# Designing a minibinder against the DUF995 domain-containing protein from Phyllobacteriaceae

The target is a DUF995 domain-containing protein from Phyllobacteriaceae.

Target sequence: MMKTNRTNRETWSHGRFQGWLRVSSVLAGIVLFSSHSGASEHVVVPENARVMTGVELYTLYRDKTWKWADGAGRMQDKGRVFKAVAGSGETASRAEGRWIVTDRGQLCFKAAWHTQTGTFPDKTCFSHKTYGGTVFQKREPSGDWYVFKNSEPTDSDEFSKLVREDLVSAQLEAIQNPPQNTIQ

Starting binder: MTVEEVKKLDADELRERLIEVYESGEMSIEDLKNLKLRYGISEKEFDDGEEEFFAKIDVFDEVIDEYEKQ

Co-folded model of the target and the binder:
Amino acid sequence: MMKTNRTNRETWSHGRFQGWLRVSSVLAGIVLFSSHSGASEHVVVPENARVMTGVELYTLYRDKTWKWADGAGRMQDKGRVFKAVAGSGETASRAEGRWIVTDRGQLCFKAAWHTQTGTFPDKTCFSHKTYGGTVFQKREPSGDWYVFKNSEPTDSDEFSKLVREDLVSAQLEAIQNPPQNTIQ
Amino acid sequence: MTVEEVKKLDADELRERLIEVYESGEMSIEDLKNLKLRYGISEKEFDDGEEEFFAKIDVFDEVIDEYEKQ
């Protein structure tokens, strides 16, 4: 008996991606900002900062949950699966897809976001450079550079929001199997 | 076995080759994990045809899981 499933949505037209990226960028943009008054939100990256390698980024992100202001994304090693939630309760959005890292210093998510208004494909990428043990990050294509991780990490680093615990799977399960007397 | 070889094989060929190198003793489970770790993709490849890349990632994980369970 054939086990091949035909349901692969493998191709999007790159022209249509432009519109969807902007919708998803609003969601990701919200989770990228933690308003820490008094600290610079963007920096000038040293000219001789090095682009991080794919192996370095894979090690940094594999089997981590990146906590956002209004949700979280999980970069599962097995299958390079990306899972995410945004918001809470009945209006929560969820995403499933895959993640990659590149030798051009990029972490990218490519996922379908299931929202109240529909399902939307999204691709979001972050660039990384390093200098002196400090990791700089920016959201592509036009985000500002900021310090992701200081050479001596602190609790205020964005890096502190990258944790090993899977904080996403339970939230996805709760959305699909709500407590008794709730349908959804 | 090298990353260049991984790139040349399709997913079915890769599965057969990974099984062969493990069962012959040429590569350990840790060697397979290190090969998977080094198997990369560019953004252009991601945009142009990501499915082959993930099919191979899935093959790595399936083979590794199968032998780690034993």

The structures and binding effects described here all come from computational prediction, and none has been measured in a laboratory.

## Trial 1: L37K

The starting design was the first template. Its L37, on the binder's third helix, rested against V55 and Y58, two residues of a target helix. The mutation replaced this greasy side chain with a long, positively charged one.

The predicted effect was positive, so K37 became part of the template. K37 kept its contact with Y58 but lost V55, and the whole binder shifted in the model. After the shift, the side chain of neighboring K36 hydrogen-bonded to the backbone of target D77, and the backbone of G40 did the same with R80. Binder residues I41 and E43 lost some contacts in exchange. The gain may owe more to this resettling than to K37's own contact, though the model cannot separate the two.

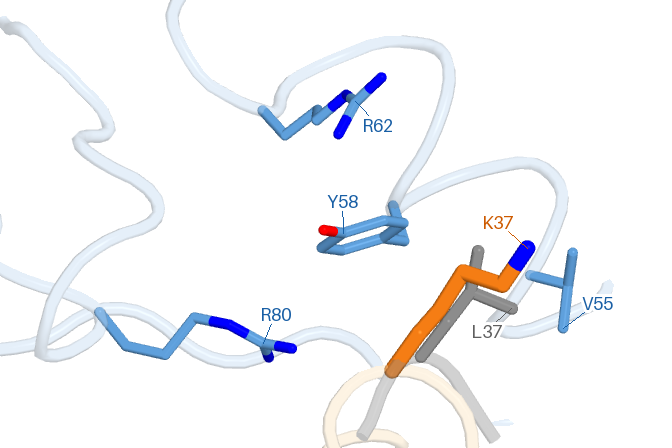
Close-up of L37K, with the old side chain in gray, the new one in orange and target residues, including V55 and Y58, in blue. Dashes in these pictures mark polar contacts in a single prediction; the discussion ignores those that don't recur across predictions.

## Trial 2: D61Q

D61 sits on the binder's fourth helix. In the template it lay against target K78, and its side chain hydrogen-bonded to the backbone of G79. Glutamine is slightly longer and still polar, but has no charge.

This time the predicted effect was strongly negative, and the template stayed as it was. Q61 still touched K78 but no longer bonded to G79, and K36 lost its hydrogen bond to the backbone of D77. A likely reason is the missing negative charge beside a target lysine.

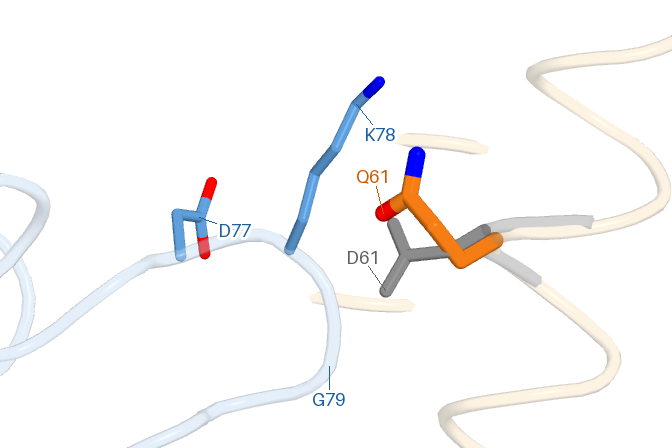
Close-up of D61Q beside target residues D77, K78 and G79.

## Trial 3: F46Y

F46, in the loop before the fourth helix, had the broadest contacts of any residue tested. It touched R98, W99, I100, C108, F109, K110 and K123 on the target's strands. Tyrosine keeps the aromatic ring and adds a polar hydroxyl group.

That small addition came with a strongly negative predicted effect, and F46 was retained. Y46 lost R98, W99 and F109, although its backbone gained a hydrogen bond to K123. The hydroxyl probably sits poorly in a contact surface that is partly hydrophobic.

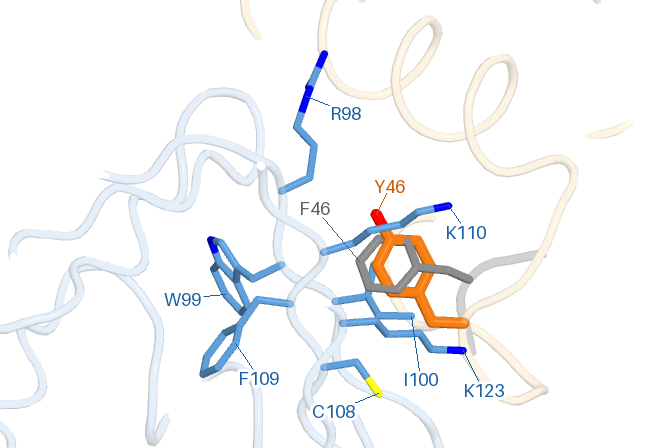
Close-up of F46Y among target residues R98, W99, I100, C108, F109, K110 and K123.

## Trial 4: K44R

K44 lies in the same loop, at the margin of the interface, with only faint contacts to target residues I100, T102 and R104. The mutation exchanged one positively charged side chain for another.

The predicted effect was neutral, and the template kept K44. R44 made the same faint contacts as the lysine. With the charge unchanged and so little contact at stake, there was probably not much to gain or lose.

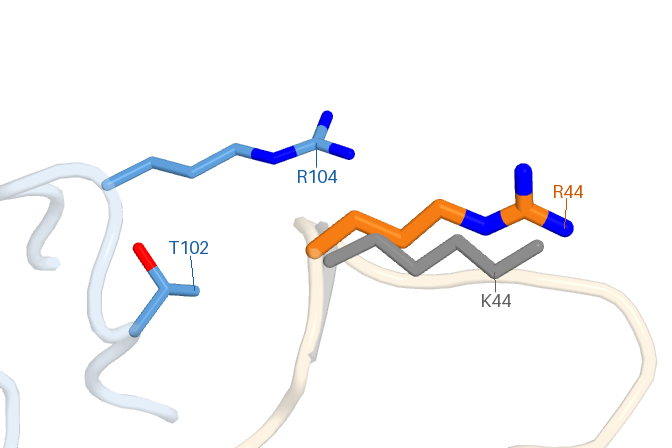
Close-up of K44R near target residues T102 and R104.

## Trial 5: D58E

On the fourth helix, D58 formed a salt bridge with target R98. Glutamate carries the same negative charge on a side chain one carbon longer.

Predicted binding was essentially unchanged, and D58 stayed in the template. E58 re-formed the salt bridge with R98, which probably explains the neutral result. Elsewhere, binder residue E45 lost its hydrogen bond to Q106, with no clear predicted cost.

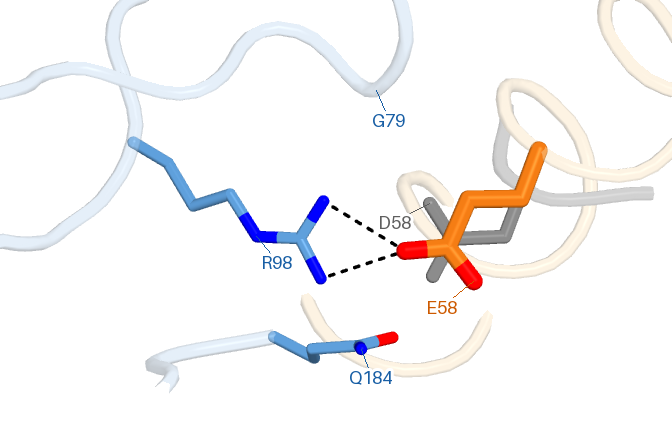
Close-up of D58E, with target residues R98 and G79 among those drawn.

## Trial 6: K37R

This trial returned to position 37, where the template's lysine touched Y58. Arginine is also long and positively charged, but ends in a broader, flatter group.

The predicted effect was strongly negative, so K37 remained. The contacts do not explain why. R37 still touched Y58, and the only recorded loss was a contact between binder F46 and target K123. Charge alone, then, does not account for what the model prefers at this position.

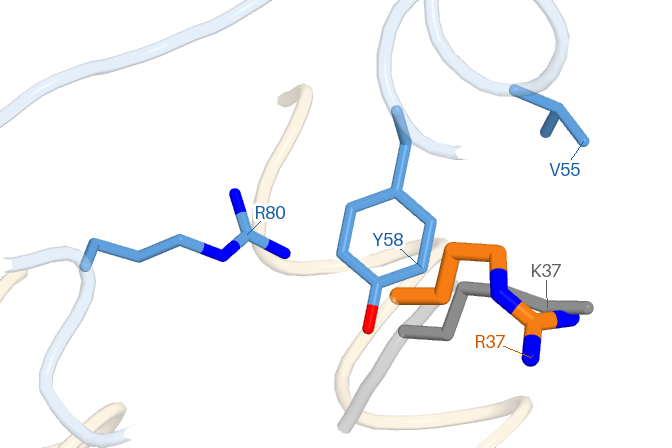
Close-up of K37R, with target residues V55, Y58 and R80.

## Trial 7: F54M

F54, on the fourth helix, lay across target residues R80, R98 and I100. Methionine is also hydrophobic, but it is slimmer, more flexible and has no ring.

The outcome was a strongly negative predicted effect, and the template kept F54. M54 still reached R80 and R98 but lost I100. The aromatic ring probably covers this mix of arginine and isoleucine better than a narrow chain can.

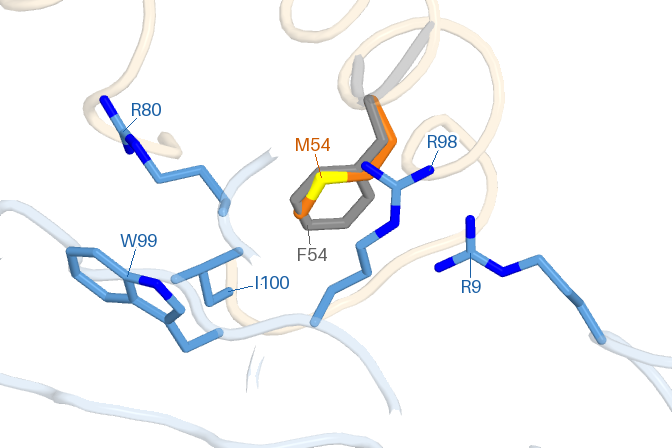
Close-up of F54M, with the old binder laid onto the new pose and target residues R80, R98, W99 and I100 among those drawn.

## Trial 8: K8E

K8 is on the binder's first helix and had no lasting contact with the target. The mutation reversed its charge from positive to negative.

The model predicted no real change, and K8 was kept. E8 made no lasting contact either. A side chain this far from the target would be expected to matter little, even when its charge flips.

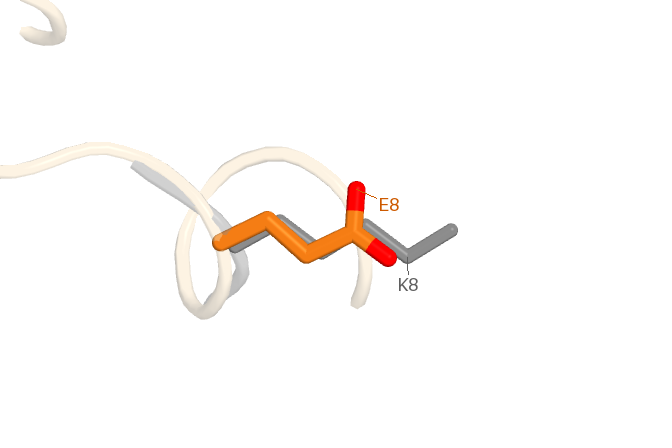
Close-up of K8E, where no target residue is close enough to be drawn.

## Trial 9: D61N

Here position 61 was tested again. The template's D61 still touched K78 and hydrogen-bonded through its side chain to the backbone of G79. Asparagine is nearly the same size and shape as aspartate but is uncharged.

Once more the predicted effect was strongly negative, and D61 stayed. N61 kept the contact with K78 and lost the bond to G79, just as glutamine had. K36 also lost its bond to the backbone of D77, and E45 its salt bridge with K123. Because asparagine matches aspartate in size, the result suggests that the negative charge matters here.

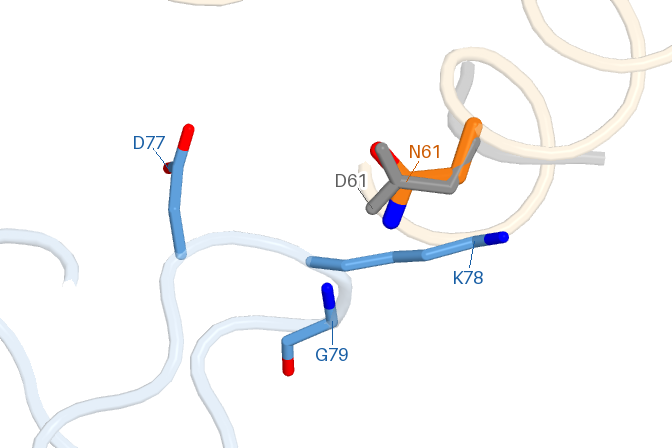
Close-up of D61N beside target residues D77, K78 and G79.

## Trial 10: I57L

I57, on the fourth helix, rested against target G79. Leucine has the same number of carbons and is just as hydrophobic, but it branches at a different point.

Despite the similarity, the predicted effect was strongly negative, and I57 was retained. L57 touched R80 instead of G79. The side chain's shape may therefore matter at this spot, but one changed contact is thin evidence for so large an effect.

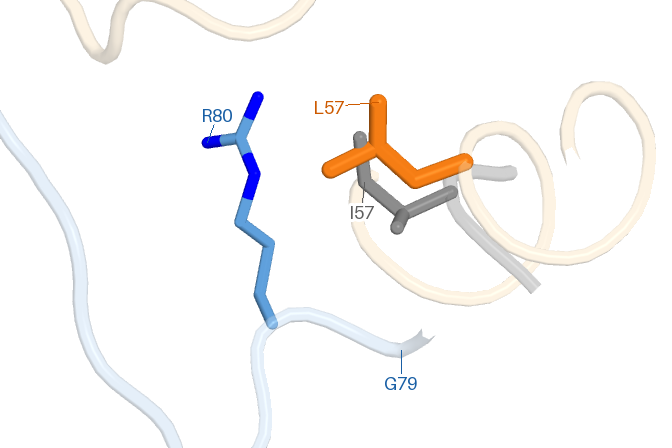
Close-up of I57L beside target residues G79 and R80.

## Trial 11: E50V

Near the start of the fourth helix, E50 lay against target K110 and formed a salt bridge with it. Valine is shorter, hydrophobic and uncharged.

A strongly negative predicted effect followed, and E50 stayed in the template. The model no longer settled on a reliable placement for the binder, so no new contacts can be described. Losing the negative charge opposite K110 is the likeliest cause, although valine is also smaller.

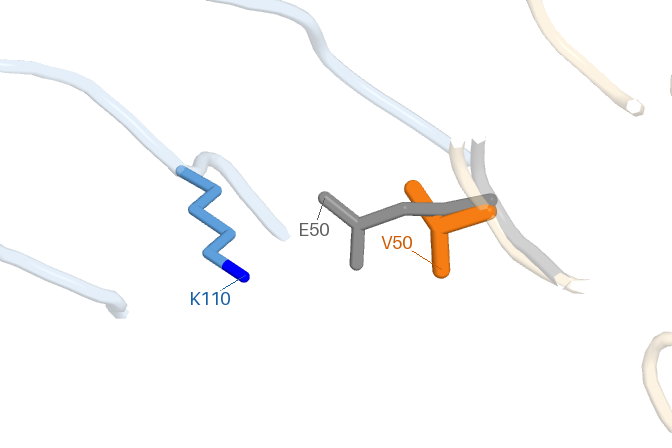
Close-up of E50V, with the variant laid onto the earlier design's pose beside target residue K110.

## Trial 12: E45D

E45, in the loop, had several partners. It hydrogen-bonded to Q106, formed a salt bridge with K123, and touched Q106, C108 and C125. Aspartate keeps the negative charge on a shorter side chain.

The predicted effect was neutral, and E45 stayed for the time being. D45 kept the salt bridge with K123 but lost its contacts with Q106, C108 and C125. Those contacts may have contributed little in the form glutamate made them.

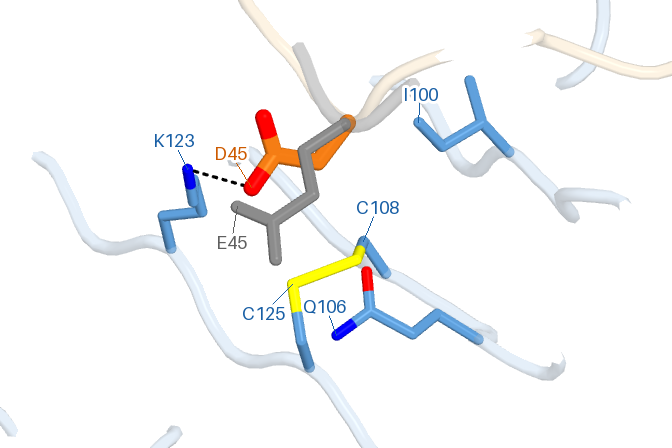
Close-up of E45D among target residues I100, Q106, C108, K123 and C125.

## Trial 13: E45I

The same template residue, E45, was next replaced with isoleucine, which has no charge and is strongly hydrophobic. The salt bridge with K123 and the hydrogen bond to Q106 were both at stake.

The predicted effect was positive, and I45 joined K37 in the template. Both polar interactions were lost. In their place, I45 touched I100 and kept contact with C108 and C125. A hydrophobic side chain probably suits this patch of the target better than a charged one.

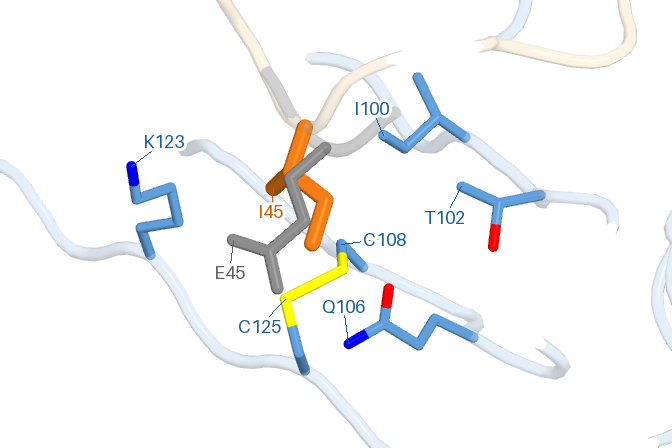
Close-up of E45I among target residues I100, T102, Q106, C108, K123 and C125.

## Trial 14: K37L

This mutation restored the starting design's leucine at position 37, now alongside I45. The template's K37 touched Y58.

Predicted binding stayed about the same, and K37 was kept. L37 touched both V55 and Y58, as it had at the start. Lysine's earlier predicted advantage over leucine did not reappear in this setting, and the contacts do not show why.

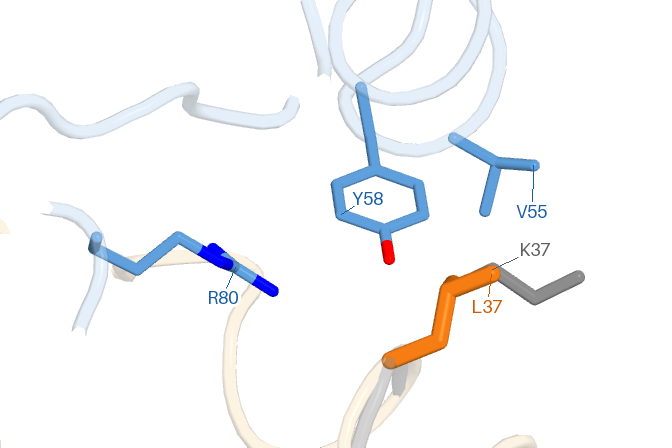
Close-up of K37L, with the old binder laid onto the new pose beside target residues V55, Y58 and R80.

## Trial 15: K36E

K36, on the third helix, formed a salt bridge with target D77 and hydrogen-bonded through its side chain to that residue's backbone. It also sat near R80, which has the same charge. Glutamate reverses the charge at this position.

The predicted effect was strongly negative, and K36 stayed. The model found no dependable placement for this variant. The likely reason is that glutamate would face D77 with a matching negative charge, where lysine had an opposite one.

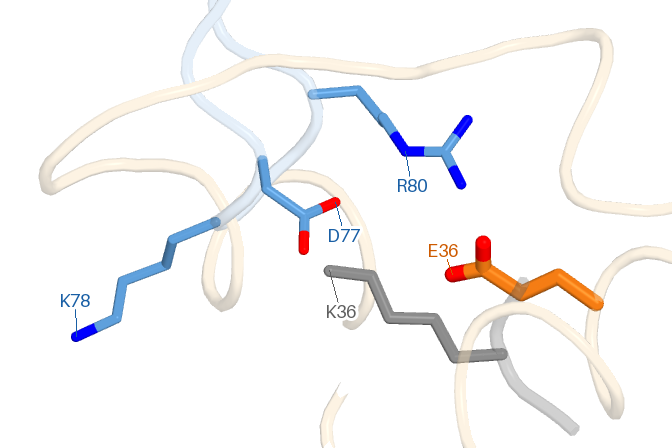
Close-up of K36E, with the variant laid onto the earlier design's pose beside target residues D77, K78 and R80.

## The resulting design

The best design overall carries L37K/E45I and is predicted to bind better than the starting design.

Final binder: MTVEEVKKLDADELRERLIEVYESGEMSIEDLKNLKKRYGISEKIFDDGEEEFFAKIDVFDEVIDEYEKQ

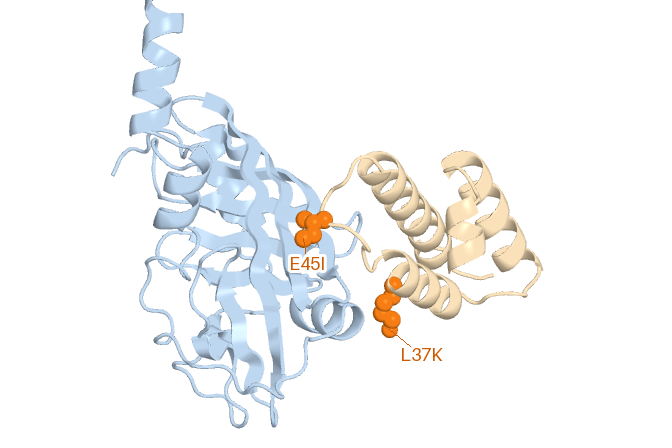
The whole final complex, with the target in pale blue, the binder in pale orange and the side chains that differ from the start shown as orange spheres.

## What this target wants from a binder

The predictions favor a hydrophobic center ringed by well-placed charges. At the center, the binder's loop and fourth helix meet target residues I100, C108 and C125. Phenylalanine is favored at 46 and 54, where tyrosine and methionine respectively were predicted to be much worse. Isoleucine is favored at 45, where keeping a negative charge brought no predicted benefit. It is also favored at 57, where even leucine fared badly.

Around that center, the binder's charges should oppose the target's. The predictions favor a positive side chain at 36, facing D77, and negative ones at 50, 58 and 61, facing K110, R98 and K78. At 58, aspartate and glutamate look interchangeable. At 61, aspartate is the safe choice, since both uncharged relatives were predicted to be much worse. At 50, only valine was tried, so the need for charge is likely but not isolated from size.

Position 37 calls for caution. Lysine or leucine looks acceptable, while arginine is best avoided, for reasons the contacts do not reveal. Positions 8 and 44 tolerated their single substitutions and seem to offer little leverage. Overall, the changes to avoid are reversing or removing the charges that face D77, K110 and K78, adding polarity at 46, and trimming the aromatic ring at 54.